The target is an ankyrin repeat-containing protein from Leptolyngbya.

Target sequence: MSRFYNDVVVYDGQGNFQIYGYPTTVFPPTNFHTATWVAGWIYIIGNLGYLGDRTIGETPVYRLNCSTFAIEKVTTCGEALGWIHKHRAVLSHGQIHISGGKIWAIQQDKPTLVDHTEAYFLDLEQPCWHRVET

Starting binder sequence: MVKYLFPIVLEGKDKDGNEVSELVIFLPEIDPDEDPEETLEEQKDELAEPLKKFFSRYKNEQLEILNFSISFKRLD

Here is the predicted structure of the unmutated complex.
């Protein structure tokens, strides 16, 4: 049985490692997310997670304070892109742009992982999700 | 020398062959005359070995650096 972790590892490049552990109520076991630095925070977006912990239609967003290493959940507004993992995140003009990956979604009346083919960005001012119209 | 912060997501497999990923915050010191992204890319293999050793010993995982965040911060 695989175990997903919610630790954060810090490496100074000179052989020194630090490990920060978090209660699962603060930061759940999370894998295949992205991590994007913006304005003193690392935004942790997405998760595959354990089957029973996945929520169709929600996008998990957490942020890590780069000074304290505390983690908090980020409540977002707008049209969420879904329960996504193995996506790409690119910071552009203060917004985090998401593309690719897979989402946990209903297909043929049951939940499954489907390819994510749309583009979204998270505007960090409110913060809110926006779908990119092509 | 200038301190930087790179969030890095590693991907790989645990001892049972299951796919796993790990978040690493990398805090290197880089010559202020060098491009930090180019420097990280040039030193990728050198960075990968201590990370592989750490996760092999600590969590019994065989990890590779598959994704670098392209966002980073100069810390001073």
């Amino acid at each position: 049985m695989s175990r997903f972790y919610n630790d954060v590892v810090v490496y100074d490049g000179q052989g020194n490692f630090q490990i920060y552990g978090y209660p699962t109520t603060v930061f759940p076991p999370t894998n295949f997310h992205t991590a994007t630095w913006v304005a003193g925070w690392i935004y942790i977006i997405g998760n595959l997670g354990y089957l029973g912990d996945r929520t169709i239609g929600e996008t998990p967003v957490y942020r890590l304070n780069c000074s304290t290493f505390a983690i908090e959940k980020v409540t977002t507004c707008g049209e969420a892109l879904g329960w996504i993992h193995k996506h790409r995140a690119v910071l552009s003009h203060g917004q985090i742009h998401i593309s690719g990956g897979k989402i946990w979604a209903i297909q043929q009346d049951k939940p499954t992982l489907v390819d994510h083919t749309e583009a979204y960005f998270l505007d960090l001012e409110q913060p809110c999700w926006h779908r990119v119209e092509t | 020398m200038v301190k930087y912060l790179f969030p890095i997501v590693l991907e790989g497999k645990d001892k049972d062959g299951n796919e796993v990923s790990e978040l690493v915050i990398f805090l290197p010191e880089i010559d202020p005359d060098e491009d930090p992204e180019e420097t990280l890319e040039e030193q990728k293999d050198e960075l990968a070995e201590p990370l592989k050793k750490f996760f092999s010993r600590y969590k019994n995982e065989q990890l590779e650096i598959l994704n670098f965040s392209i966002s980073f911060k100069r810390l001073d």

All structures and outcomes here come from computation, and none has been measured by experiment.

How does changing binder Phe72 to Met, at a third-strand position that only grazes target Trp37, alter recognition? Predicted recognition is essentially unchanged. Met grazes the same ring, so this position probably contributes little with either side chain. The starting design stays.

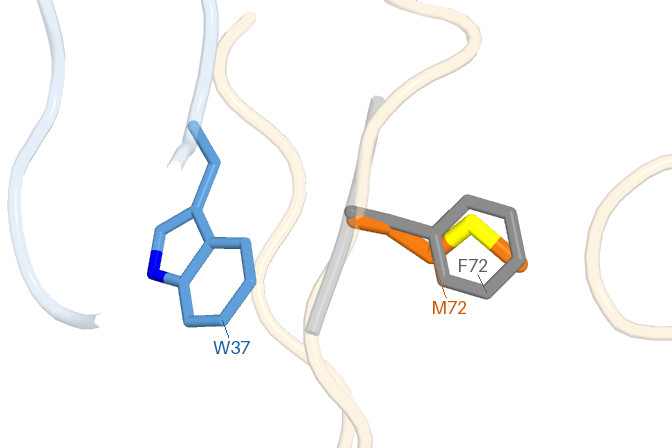
Phe72 to Met beside target Trp37, with the old side chain gray, the new one orange and target residues blue. Only one of the repeated predictions is pictured each time, with dashes for its possible hydrogen bonds; some don't hold up in repeat predictions, and the text doesn't count them.

What happens if we go with Leu51 to Phe and Phe55 to Leu? From the binder's helix, Leu51 rests on target Tyr11 and Phe17, and Phe55 on target Val9. Predicted binding gets weaker. Phe51 keeps both partners, but Leu55 hardly reaches Val9, and binder Pro50 loses target Tyr11. Moving the bulky ring along the helix may spoil the fit, and the pair is dropped.

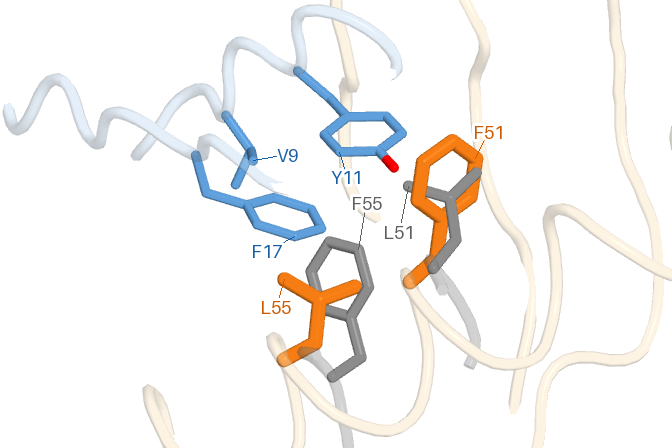
Leu51 to Phe and Phe55 to Leu, with target Val9, Tyr11 and Phe17.

Suppose we keep only variants that improve binding: do Ser21 to Thr and Phe54 to Met qualify? Binder Ser21 lies against target Phe32 and hydrogen-bonds to its backbone, while Phe54 covers target Val9, Phe17 and Ile19. They don't; predicted binding goes down. Thr keeps the hydrogen bond but leans on target Asn31 and His33, and Met retains Phe54's partners. A flexible chain may cover that hydrophobic patch less well than a ring, though neither change is tested alone.

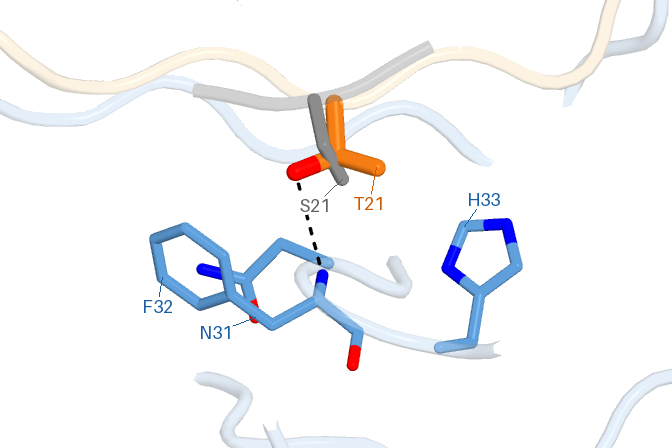
Ser21 to Thr, with target Asn31, Phe32 and His33.

How do Ser21 to Tyr, Leu47 to Tyr, Leu51 to Ser and Glu61 to Leu compare with the best design so far? Ser21 bonds to target Phe32, both leucines touch target Tyr11, Leu51 also meets Phe17, and Glu61 brushes target Tyr5. The variant is predicted to underperform badly, and the binder shifts position. Tyr21 spreads over target Asn31, Phe32 and His33 without the hydrogen bond, Tyr47 scarcely meets Tyr11, and Ser51 and Leu61 make no lasting contact. Losing the helix's hydrophobic grip is one plausible cause.

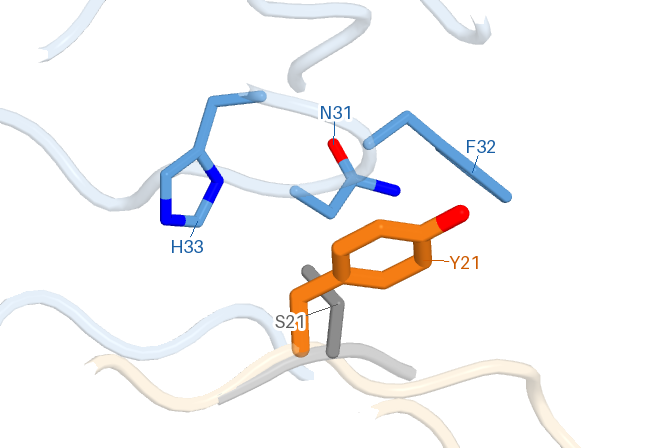
Ser21 to Tyr, with target Asn31, Phe32 and His33.

Do Ile25 to Met and Glu61 to Asp tend to improve or spoil binding? Ile25, on the binder's second strand, nestles among target Val8, Val10, Ile42, Leu64 and Phe69, while Glu61 brushes target Tyr5. They spoil it severely in the prediction. Met25 keeps the backbone hydrogen bonds to target Val9 and Tyr11 but loses Phe69, and Asp61 bonds to Tyr5. The pocket may prefer a branched, less flexible side chain, though the contacts hardly explain so large a drop.

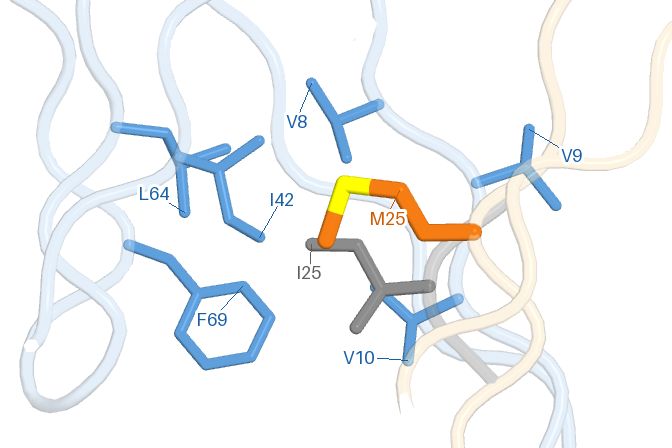
Ile25 to Met, with target Val8, Val10, Ile42, Leu64 and Phe69.

How do Glu19 to Phe and Leu23 to Tyr alter recognition? Glu19 touches target Phe32 and forms a salt bridge with target Lys86. Leu23 sits among target Val8, His33 and Ile44, its backbone paired with target Val9. Predicted recognition worsens sharply. Phe19 exchanges its contacts for backbone bonds to target Met1 and Arg3, while Tyr23 loses both packing and pairing. Tyr is probably too large for this site, and the missing salt bridge may add to the cost.

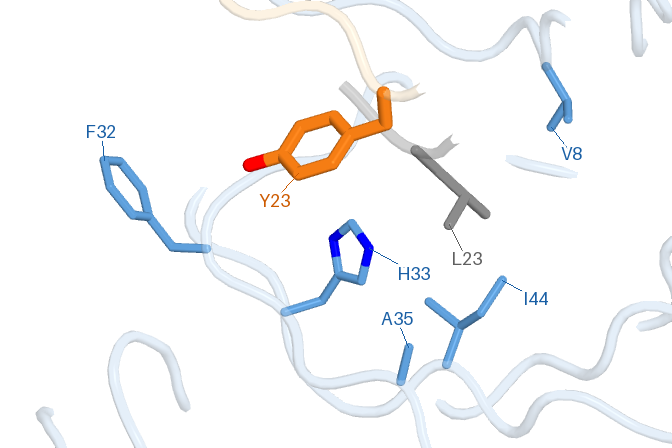
Leu23 to Tyr, with target Val8, Phe32, His33 and Ile44.

What happens with Asn18 to Asp and Lys73 to Val, where the old residues touch target Ser2 and Trp37 respectively? Predicted binding improves, and this becomes the best design so far. Asp18 has no persistent contact in this model, and Val73 still rests on Trp37. Valine suits a strand and offers the ring an uncharged surface, but the contacts do not show which change helps.

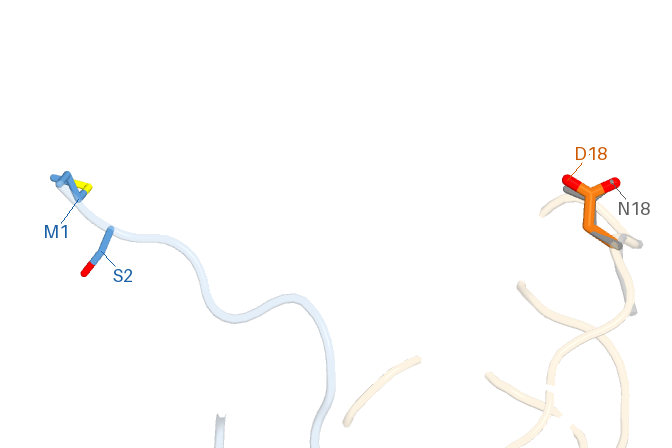
Asn18 to Asp, with target Met1 and Ser2.

If only improvements count, do Tyr58 to Asp, Ser69 to Lys, Ser71 to Arg and Val73 to Leu qualify? Tyr58 touches target Ile19, Ser69 grazes target Ala35, and Val73 meets target Trp37. Ser71 lies against target Thr36, Trp37 and Leu91, bonding to the Trp37 backbone. They don't; predicted binding falls steeply. Asp58 and Lys69 hold no contact, Arg71 merely skims Ala35, and Leu73 stays on Trp37. Arg may be too long for the place Ser occupied, and Asp is a poor partner for Ile19.

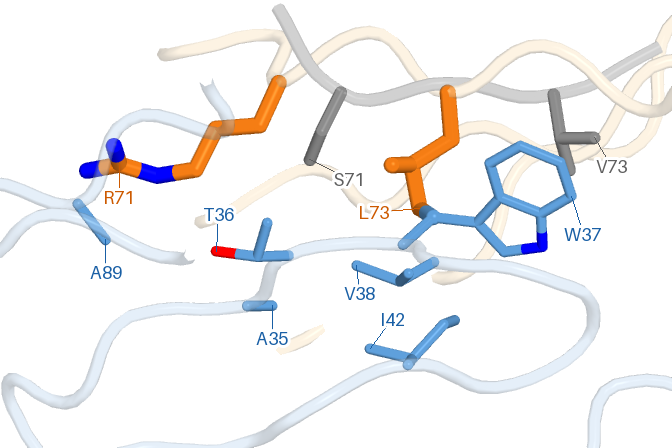
Ser71 to Arg and Val73 to Leu near target Ala35, Thr36 and Trp37, with the old binder laid onto the new pose.

How do Leu5 to Met, Pro7 to Ile, Val20 to Asn and Lys59 to Arg measure up? Leu5 now touches target Trp37, and Pro7 target Ala35, Thr36, Trp37 and Ile42. Val20 grazes target Phe32, and Lys59 forms a salt bridge with target Asp7. The variant is predicted to outperform the best design so far, and all these changes carry forward. Met5 reaches target Cys66, and Ile7 covers Ala35, Trp37 and Ile42. Asn20 touches target Phe4 and bonds to target Asn31 and the Arg3 backbone, while Arg59 keeps the bridge and adds target Tyr5. Ile generally suits a strand better than Pro, but the credit cannot be divided.

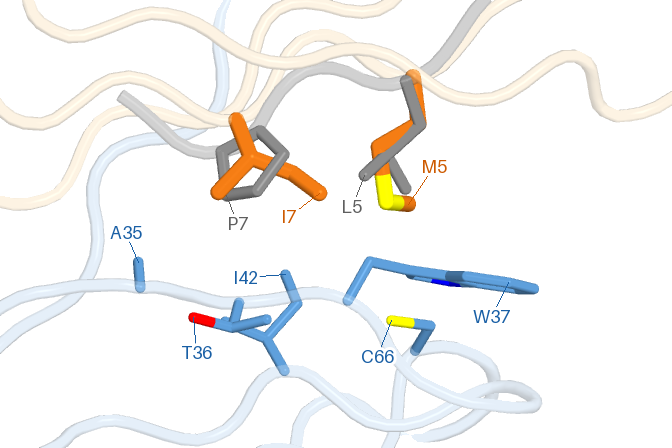
Pro7 to Ile and Leu5 to Met, with target Ala35, Trp37, Ile42 and Cys66.

Do Glu11 to Leu, Asn20 to Ile, Ser21 to Thr and Asp45 to Glu help or harm? Glu11 and Ser21 touch target Phe32, Asn20 bonds to target Arg3 and Asn31, and Asp45 has no regular partner. They seem to do neither in the prediction, so none is kept. Leu11 stays on Phe32, Ile20 trades its hydrogen bonds for packing against target Tyr5, Thr21 adds bonds to Asn31, and Glu45 remains unengaged. Gains and losses may cancel. Since Thr21 is tolerated here, Met54 looks the likelier cause of their earlier joint decline.

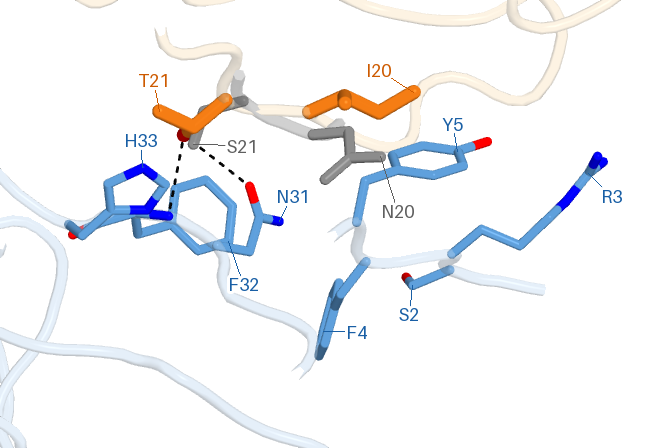
Asn20 to Ile and Ser21 to Thr, with target Arg3, Tyr5, Asn31 and Phe32.

How is recognition altered by Met5 to Val, Asp14 to Asn, Glu19 to Phe and Val24 to Phe? Met5 touches target Cys66, Asp14 bonds to target Ser2, Glu19 bridges to target Lys86, and Val24 brushes target Val9. Predicted recognition becomes much worse. Val5 meets target Trp37 instead, and Phe24 gains packing on target Val9 and Phe17, but Asn14 loses its bond and Phe19 cannot form the bridge. Both variants carrying Phe19 fare poorly, which suggests that the negative charge matters.

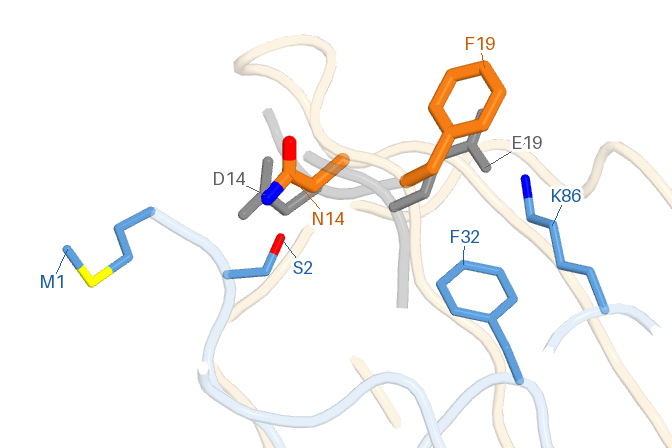
Glu19 to Phe and Asp14 to Asn, with target Ser2, Phe32 and Lys86.

What happens with Ile7 to Val, Leu23 to Glu, Ile25 to Val and Phe55 to Tyr? The first three cover the target's hydrophobic surface around Trp37, Val8 and Ile42, while Phe55 now just skims target Tyr5. Predicted binding gets far weaker. Val7 loses Trp37, Val25 touches target Val10 but loses Val8, Ile42 and Phe69, and Tyr55 finds no partner. Glu23 bonds to target His33 at the expense of its packing and backbone pairing. Shorter side chains and a charge probably leave this surface poorly covered.

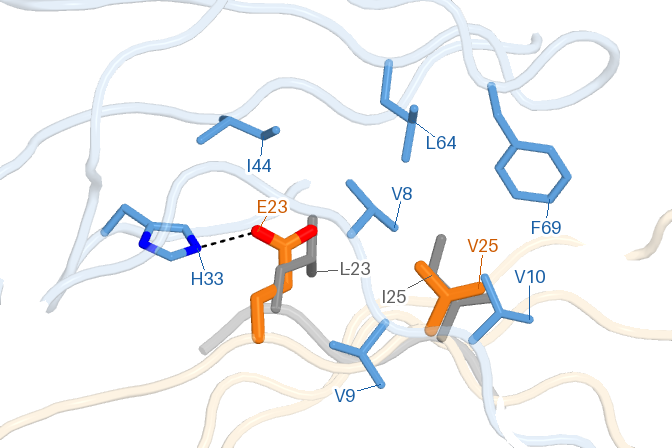
Ile25 to Val and Leu23 to Glu, with target Val8, Val10, His33, Ile44 and Phe69.

Does Pro50 to Arg, where the binder's helix touches target Tyr11, qualify as an improvement? It doesn't; predicted binding is flat, and Pro stays. Arg keeps Tyr11, hydrogen-bonds to it and reaches target Phe17. The cost of holding a long, charged side chain still may offset these additions.

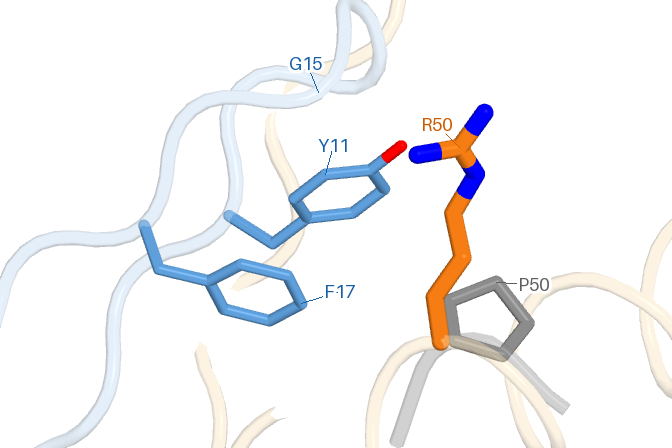
Pro50 to Arg, with target Tyr11, Gly15 and Phe17.

How does Phe26 to Tyr, a ring lying along target Tyr11, Asp12 and Gly13, compare with the best design so far? It is predicted to outperform it, and is carried forward. Tyr touches the same residues with no new hydrogen bond of its own. Elsewhere, binder Ile25 regains target Leu64, Phe55 regains target Val9, and Tyr58 bonds to target Asp7, while some contacts near the start of the target chain fade. The gain belongs to this change, perhaps because a hydroxyl suits the polar turn, but the local contacts do not explain it.

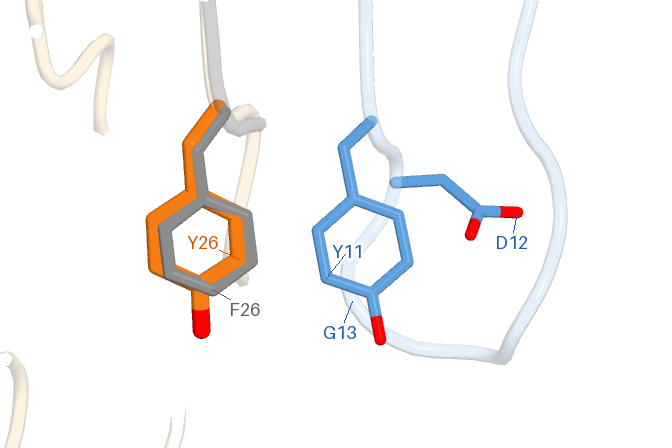
Phe26 to Tyr, with target Tyr11, Asp12 and Gly13.

Do Ile25 to Met, Leu27 to Met, Phe54 to Met and Arg59 to Lys improve or spoil binding? Ile25 fills the pocket by target Ile42, and Leu27 touches target Val10 and pairs with the Tyr11 backbone. Phe54 covers target Val9, Phe17 and Ile19, and Arg59 bridges to target Asp7. They tend to spoil predicted binding and are dropped. Met25 and Lys59 keep their partners, but Met27 loses its pairing and most of its packing, and Met54 loses Ile19. Met at 25 and at 54 again accompanies a decline, suggesting that shape matters as well as hydrophobicity.

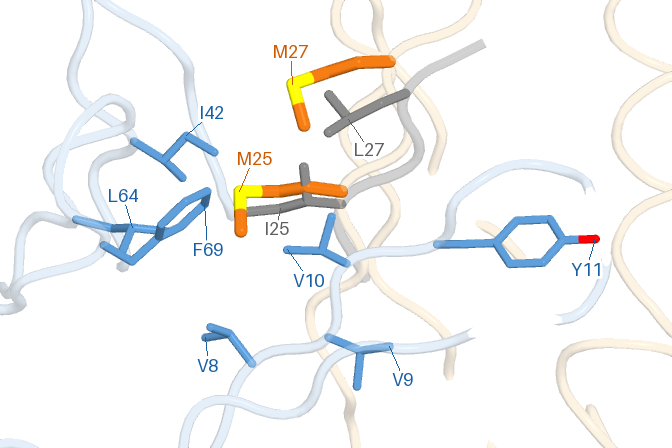
Ile25 to Met and Leu27 to Met, with target Val8, Val10, Tyr11, Ile42 and Phe69.

How does Asn20 to His, replacing a residue that bonds to target Arg3 and Asn31, alter recognition? Predicted recognition is about the same, and Asn stays. His gives up those bonds and rests on target Tyr5, much as Ile did. This position appears to accept either polar bonding or packing.

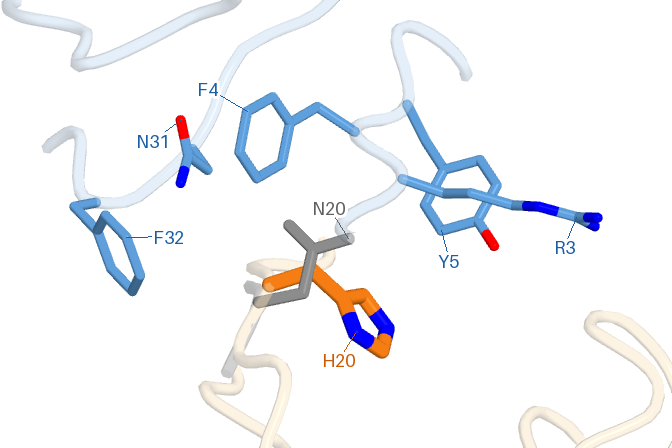
Asn20 to His, with target Arg3, Tyr5 and Asn31.

The best design overall is the one that gained Tyr26, which also carries Met5, Ile7, Asp18, Asn20, Arg59 and Val73. It is predicted to bind far better than the starting design, with a confidently modelled interface.

Final binder sequence: MVKYMFIIVLEGKDKDGDENSELVIYLPEIDPDEDPEETLEEQKDELAEPLKKFFSRYRNEQLEILNFSISFVRLD

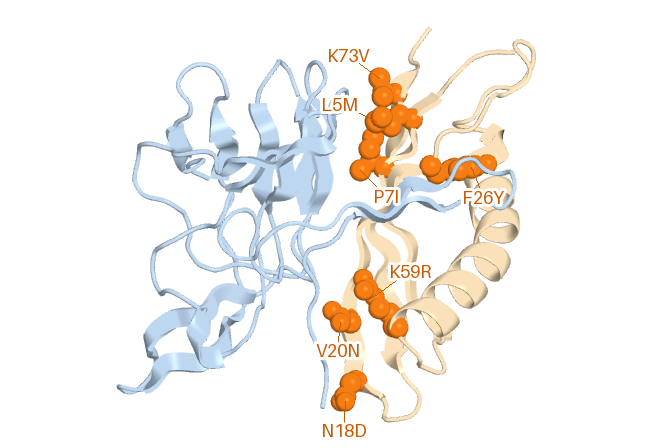
The final complex, with the target pale blue, the binder pale orange and side chains that differ from the start as orange spheres.

So what does this target want? The predictions favor a binder strand whose backbone at positions 23, 25 and 27 pairs with target Val9 and Tyr11. They favor Leu23 and Ile25 in the hydrophobic patch around target Val8, Ile42, Ile44 and Phe69, followed by Tyr26 along the turn and Leu27 on target Val10. Binder Ile7 and Val73 cover target Trp37, while helix residues Leu51, Phe54, Phe55 and Tyr58 offer hydrophobic and aromatic surfaces to target Val9, Phe17 and Ile19. At the edges, the favored designs keep binder Glu19 opposite target Lys86, a positive residue at 59 opposite target Asp7, and small hydroxyl side chains at 21 and 71.

Binder positions 20, 50 and 72 appear tolerant. The predictions count against bulk or charge at 23, Met or Val at 25, Met at 54, Phe at 19, Ser at 51 and large residues at 21 or 71, although each of these was tried only alongside other changes.